The target is the F subunit of a vacuolar H+-transporting two-sector ATPase from Chromatiales.

Target sequence: MDRPAVTRPVVISDRLTAAGFRLAGLETAVATPEDVREQLRAALRGHRPILLTADLAEHLPPDELAGIIRRARPPLAVVPDVSGHGRSPDLAGRVHRALGVET

Starting binder: SIKGLAALFKWLVKSFKQVFEQGLDHLPEAEVYLYILKAVYKAALKIKKKIEKEPDTDEAKKAKKEAKKFAKDMKKIVKKFEKIAEDVKNN

Nothing here has been measured in a lab: every structure and every effect on binding is a model's prediction.

## W11L

On the binder's first helix, W11 touches target T17, G20, F21, D81 and V82 and hydrogen-bonds to the backbone of P80. What does W11L do to affinity?

Predicted affinity rises sharply, and this variant becomes the parent for the next change. Leucine gives up the hydrogen bond and nestles against target F21, P80, D81 and V82, while binder Q22 gains a bond to the target's L76 backbone. The smaller side chain may let the helix seat better.

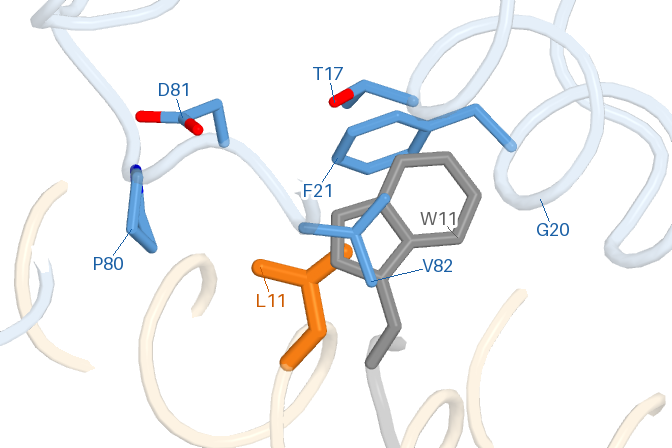
W11L beside target T17, G20, F21 and P80 to V82, with the old side chain gray, the new one orange and target residues blue. Each close-up shows one of several predicted models, with close polar atoms joined by dashes; the text counts only contacts that most of the models share.

## K14E

Binder K14, a turn along, rests on target P80. Should K14E be a priority to make?

Not particularly: predicted binding is about the same, so the parent stays. Glutamate keeps that contact and forms a salt bridge with target R87, which perhaps only repays the cost of drawing both charges away from water.

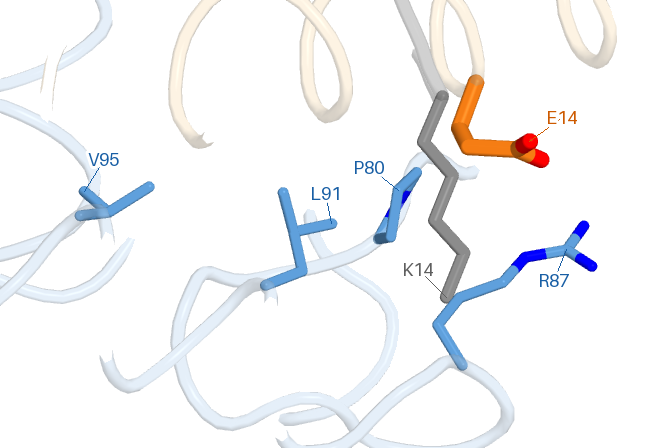
K14E with target P80, R87, L91 and V95.

## Y35N

On the binder's second helix, Y35 lies against target P9. Would Y35N be expected to raise or lower binding?

Probably neither, and tyrosine stays. Asparagine makes no lasting target contact, and binder Q22 loses its hydrogen bond to the target's V78 backbone. Both interactions seem dispensable.

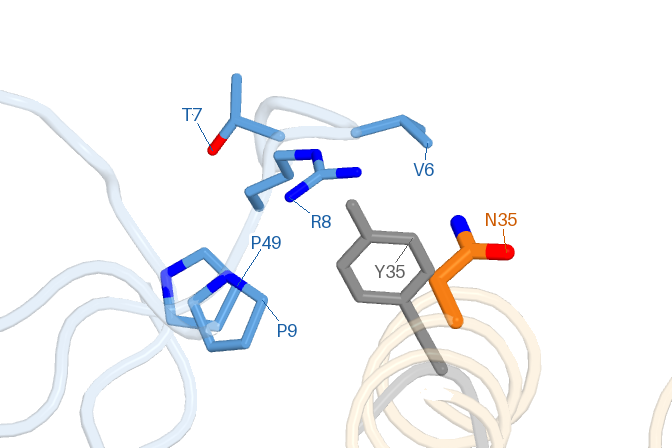
Y35N with target V6 to P9 and P49.

## L12Y

L12, on the binder's first helix, sits against target F21 and A24. How is binding affected by L12Y?

It suffers badly in the prediction. Tyrosine keeps both contacts and adds a hydrogen bond to the F21 backbone, so contacts alone don't explain the loss. Its large, polar-tipped ring may suit this greasy spot poorly.

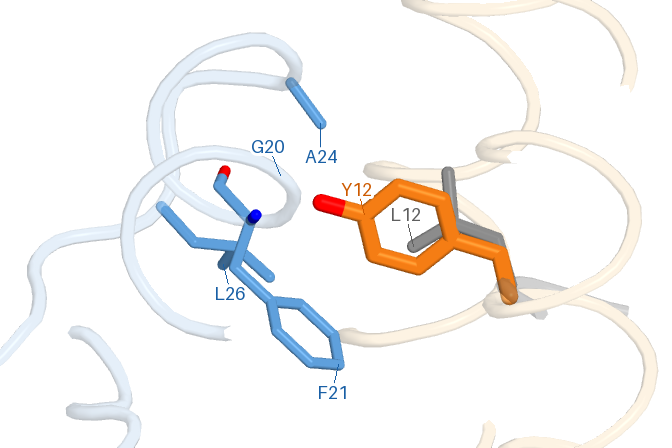
L12Y with target G20, F21, A24 and L26.

## E29L

In the loop after the binder's first helix, E29 touches target A72. Would E29L bind any differently from the parent?

Yes, more weakly, the model predicts. Leucine still touches A72, leaving the cause unclear, though this loop position may prefer a water-friendly side chain.

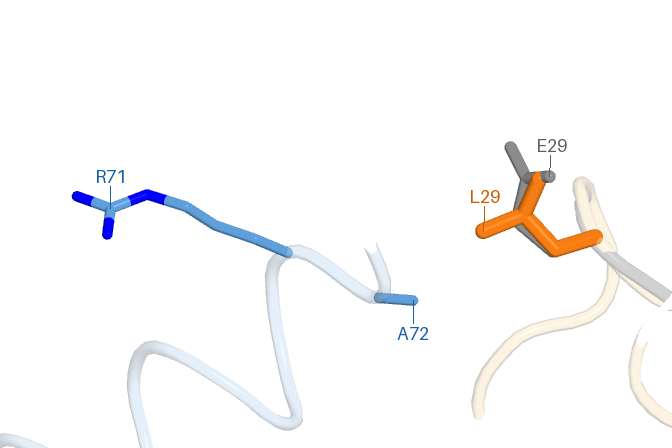
E29L near target R71 and A72, with the old binder laid onto the new pose.

## S15M

The binder's small S15, on the first helix, meets target V79. Is S15M an upgrade?

No, it is a predicted downgrade, even though methionine reaches target F21 and L51 as well as V79. Space may be tight here, so that the extra contact comes with crowding.

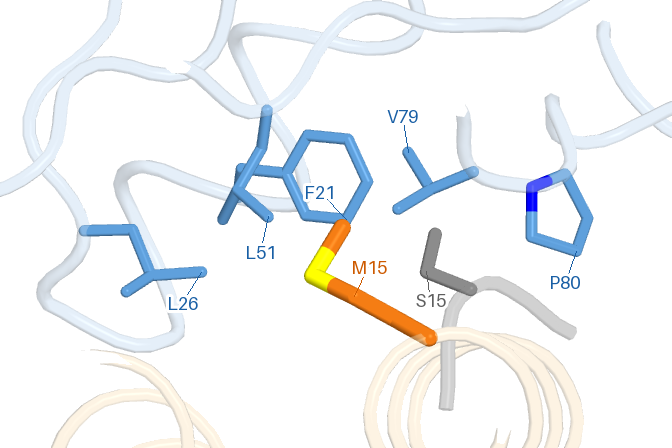
S15M with target F21, L26, L51, V79 and P80.

## L12R

Binder L12 makes nonpolar contact with target F21 and A24. What effect does L12R have on affinity?

Computed affinity drops steeply. The model cannot place this binder reliably, so there are no new contacts to interpret. As with tyrosine, a larger, more polar side chain probably fits badly, and burying a charge would add to the cost.

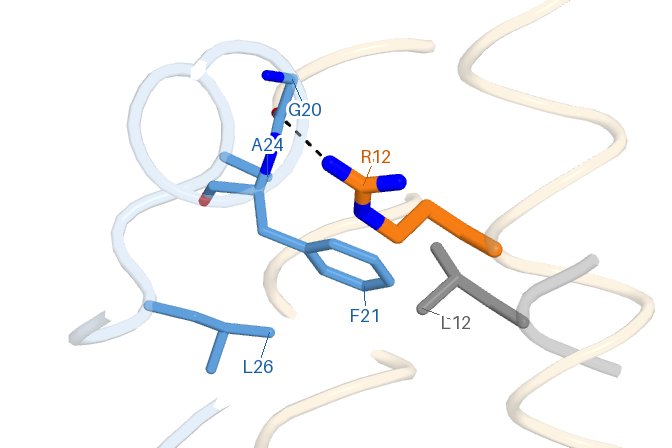
L12R with target G20, F21, A24 and L26.

## L8A

Early in the binder's first helix, L8 covers target G20 and L23. Does L8A deserve priority?

No, predicted binding falls. Alanine only grazes those residues, and new contacts elsewhere, with target T17 and T7, don't compensate. Since glycine has no side chain, the binder probably has to supply the bulk at this spot.

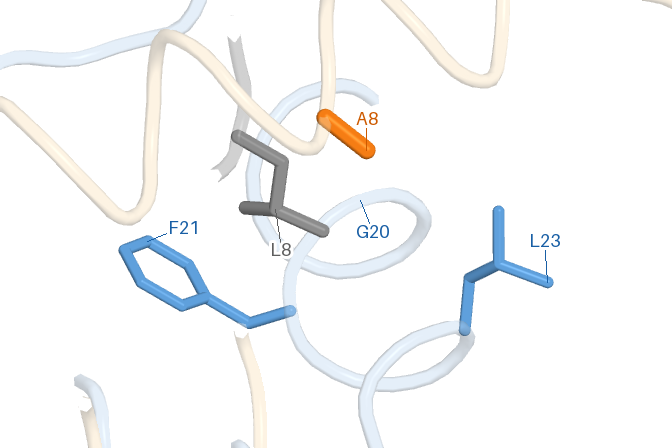
L8A with target G20, F21 and L23.

## Q22W

Late in the same helix, binder Q22 touches target A77 and hydrogen-bonds to the backbone of L76 and V78. Should we expect Q22W to raise or lower binding?

Lower it, most likely by a lot. Tryptophan contacts target I69, A77, V78 and L91 but makes neither bond. Glutamine's amide can both donate and accept hydrogen bonds along a strand, and a bulky ring may leave that backbone covered but unpaired.

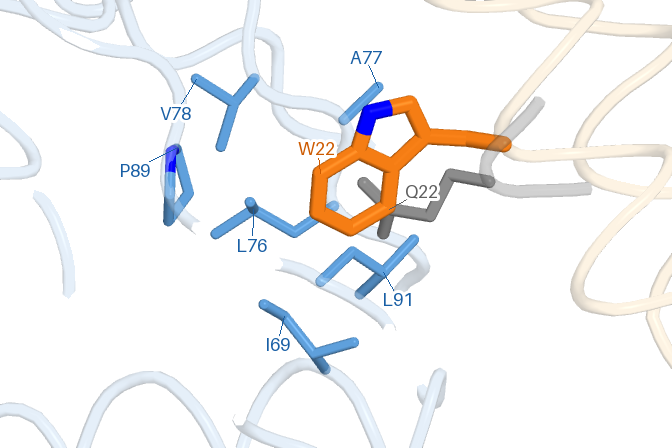
Q22W with target I69, L76 to V78, P89 and L91.

## L11M

The parent's L11 fits against target F21, P80, D81 and V82. How does binding respond to L11M?

Very negatively, by prediction. Methionine holds on to only F21 and V82, and the binder shifts on the target. Shape seems to matter: compact, branched leucine does better than either a flexible chain or tryptophan's broad ring.

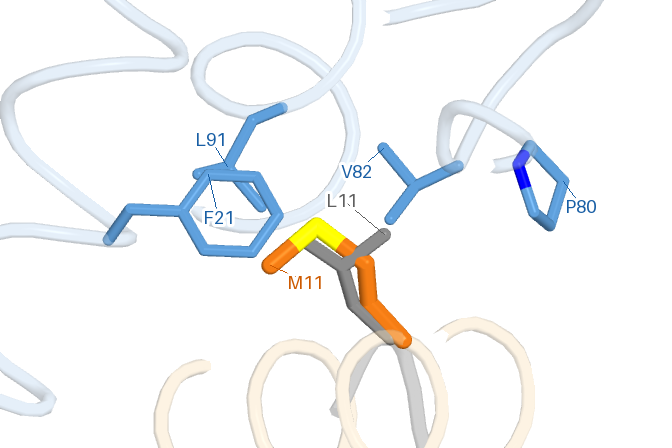
L11M near target F21, P80, V82 and L91, with the old binder laid onto the new pose.

## Q18I

Q18, on the binder's first helix, just brushes target V78, V79 and P80. Would Q18I make any difference to binding?

Yes, it is predicted to bind more strongly, and it becomes the parent. Isoleucine still only skims those residues, plus target A77, and binder Q22 loses its bond to target V78. The contacts offer little explanation, but a nonpolar side chain may be more at home beside this hydrophobic strand.

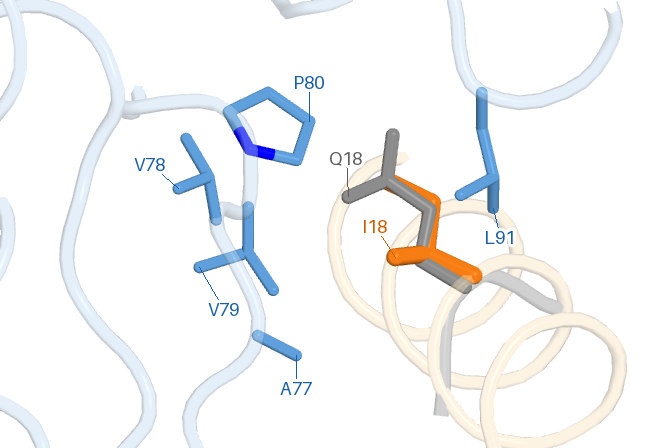
Q18I near target A77 to P80 and L91, with the old binder laid onto the new pose.

## K14W

In the new parent, K14 still leans on target P80. Is K14W a step up?

More of a step sideways in the model, so lysine stays. Tryptophan adds contacts with target R87 and L91, yet does no more for binding than glutamate does. The position appears tolerant of very different chemistry.

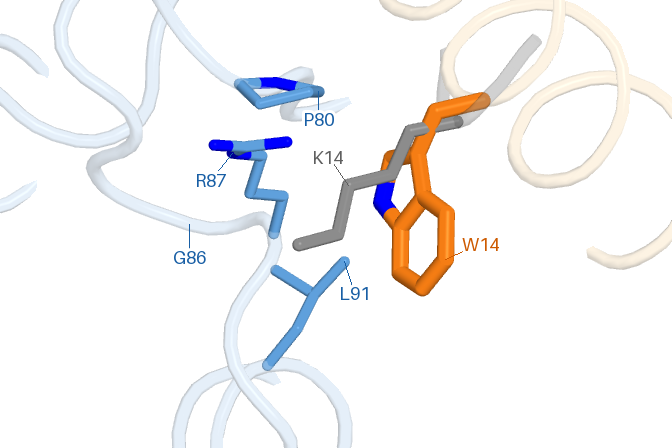
K14W with target P80, G86, R87 and L91.

## I47G

On the binder's second helix, I47 presses against target L23 and A24. What happens to affinity with I47G?

Predicted affinity decreases greatly. Glycine keeps no stable hold on the target, and the pose moves. Lost hydrophobic packing is the likely cause, and glycine may also loosen the helix.

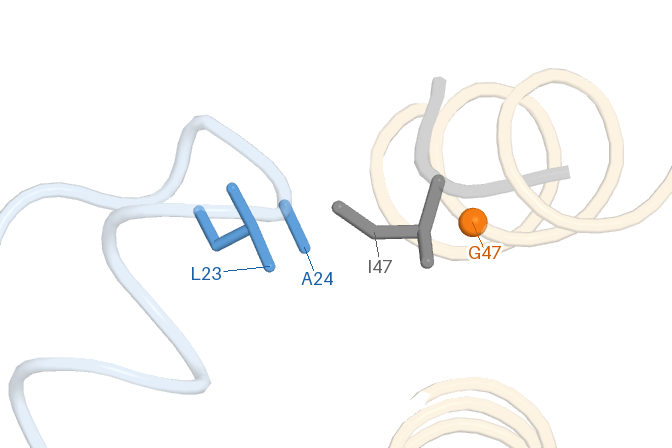
I47G with target L23 and A24.

## L8S

In this parent, L8 lies over target G20. Should L8S move up the queue for making?

No, move it well down, because predicted binding falls heavily. Serine touches target G20 and L23 and hydrogen-bonds to the G20 backbone, while contacts elsewhere reshuffle. Together with L8A, this suggests that the position needs nonpolar bulk, which a hydrogen bond doesn't replace.

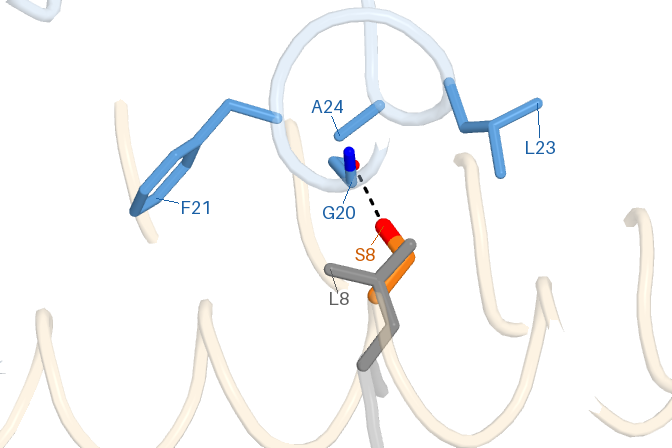
L8S with target G20, F21, L23 and A24.

## D25Q

D25 ends the binder's first helix and has no consistent partner on the target. Would D25Q push binding up or down?

It is expected to do neither, and the parent stays. Glutamine finds no partner either, which probably explains why removing the charge matters so little.

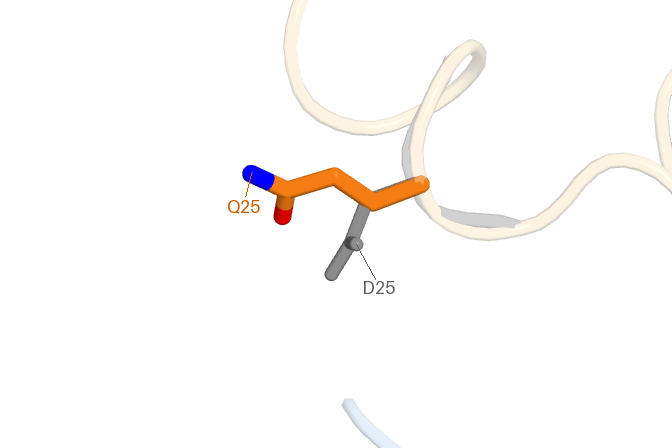
D25Q, with the old binder laid onto the new pose and no target residue close enough to draw.

## E21W

E21, also on the first helix, makes no regular target contact in this parent. How does E21W affect binding?

Hardly at all, in the prediction, so glutamate is kept. Tryptophan reaches target L91 and R94, but the binder also repositions, possibly offsetting whatever the added packing offers.

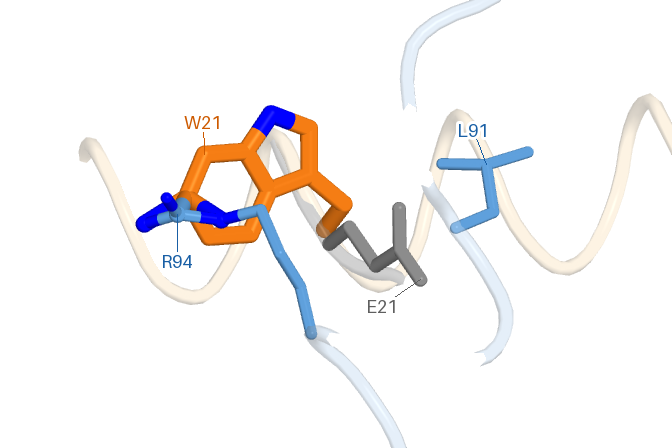
E21W near target L91 and R94, with the old binder laid onto the new pose.

## K17L

A turn earlier, binder K17 also lacks a settled contact with the target. Would K17L bind differently from its parent?

Yes, modelled binding is stronger, and this variant takes over as parent. Leucine lies against target R94 and V95, while binder K10, V13 and K14 gain contact with target L91. Replacing a positive charge near an arginine with a hydrophobic group plausibly lets this target helix settle closer.

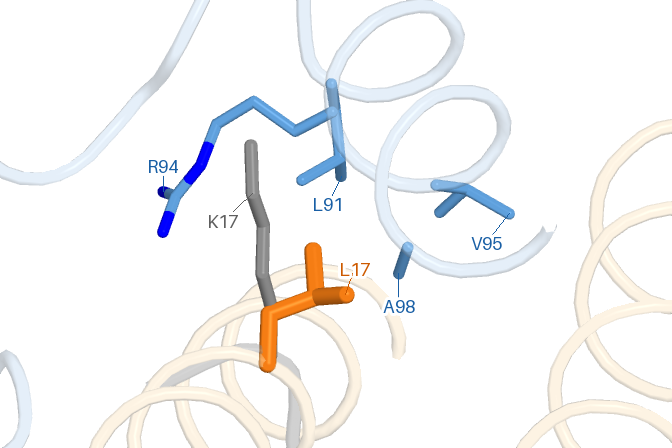
K17L near target L91, R94, V95 and A98, with the old binder laid onto the new pose.

## E29R

The binder's loop residue E29 now touches target A72 and forms a salt bridge with target R73. Is E29R an improvement?

No, it is predicted to be an even trade, and glutamate stays. Arginine hydrogen-bonds to the A72 backbone and rests against R73 despite their like charges. Given the E29L result, being polar may matter more here than the sign of the charge.

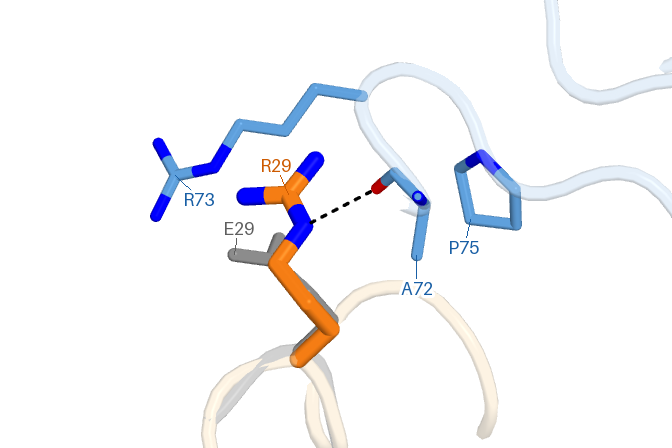
E29R with target A72, R73 and P75.

## A43I

On the binder's second helix, A43 tucks against target A24 and L26. What does A43I do to affinity?

Computed affinity falls a long way. Isoleucine touches the same residues, but binder K46 loses target A24, and binder I47 and K50 lose target L23. The extra bulk probably props the helix away from the target.

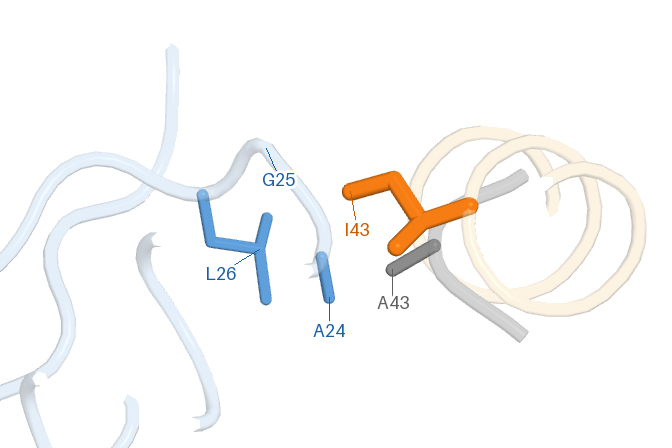
A43I with target A24, G25 and L26.

## What this target wants

The best design carries W11L, Q18I and K17L, and is predicted to bind far better than the start, with a confidently modelled interface.

Final binder: SIKGLAALFKLLVKSFLIVFEQGLDHLPEAEVYLYILKAVYKAALKIKKKIEKEPDTDEAKKAKKEAKKFAKDMKKIVKKFEKIAEDVKNN

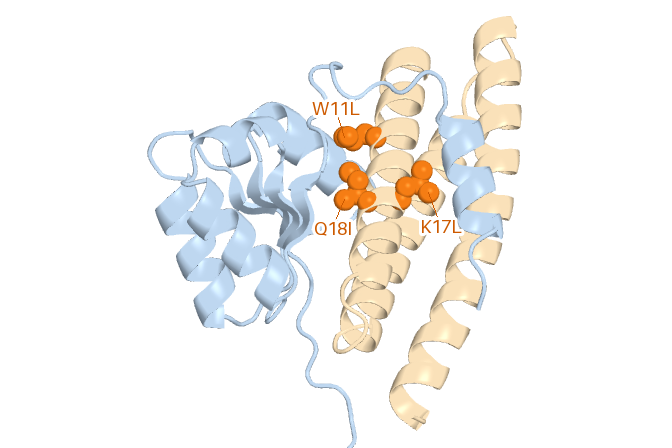
The final complex, with the target pale blue, the binder pale orange and the side chains that differ from the start as orange spheres.

The predictions favor well-fitted aliphatic side chains against the target's G20, F21, L23 and A24: leucine at binder positions 8, 11 and 12, and isoleucine at 47. They also favor leucine at 17, facing target R94 and V95, and isoleucine at 18, beside the target strand around V78. Binder positions 15 and 43 do better small, 22 as a glutamine that can bond to that strand's backbone, and 29 with a charge of either sign. Binder positions 14, 21, 25 and 35 tolerate the changes tried.

The predictions argue against trimming binder positions 8 or 47, putting tryptophan or methionine at 11, placing large polar groups at 12, making 29 greasy, or adding bulk at 15, 22 or 43. An added contact or hydrogen bond is a poor guide by itself, since predicted binding seems to depend more on whether a side chain's size, shape and polarity suit its place.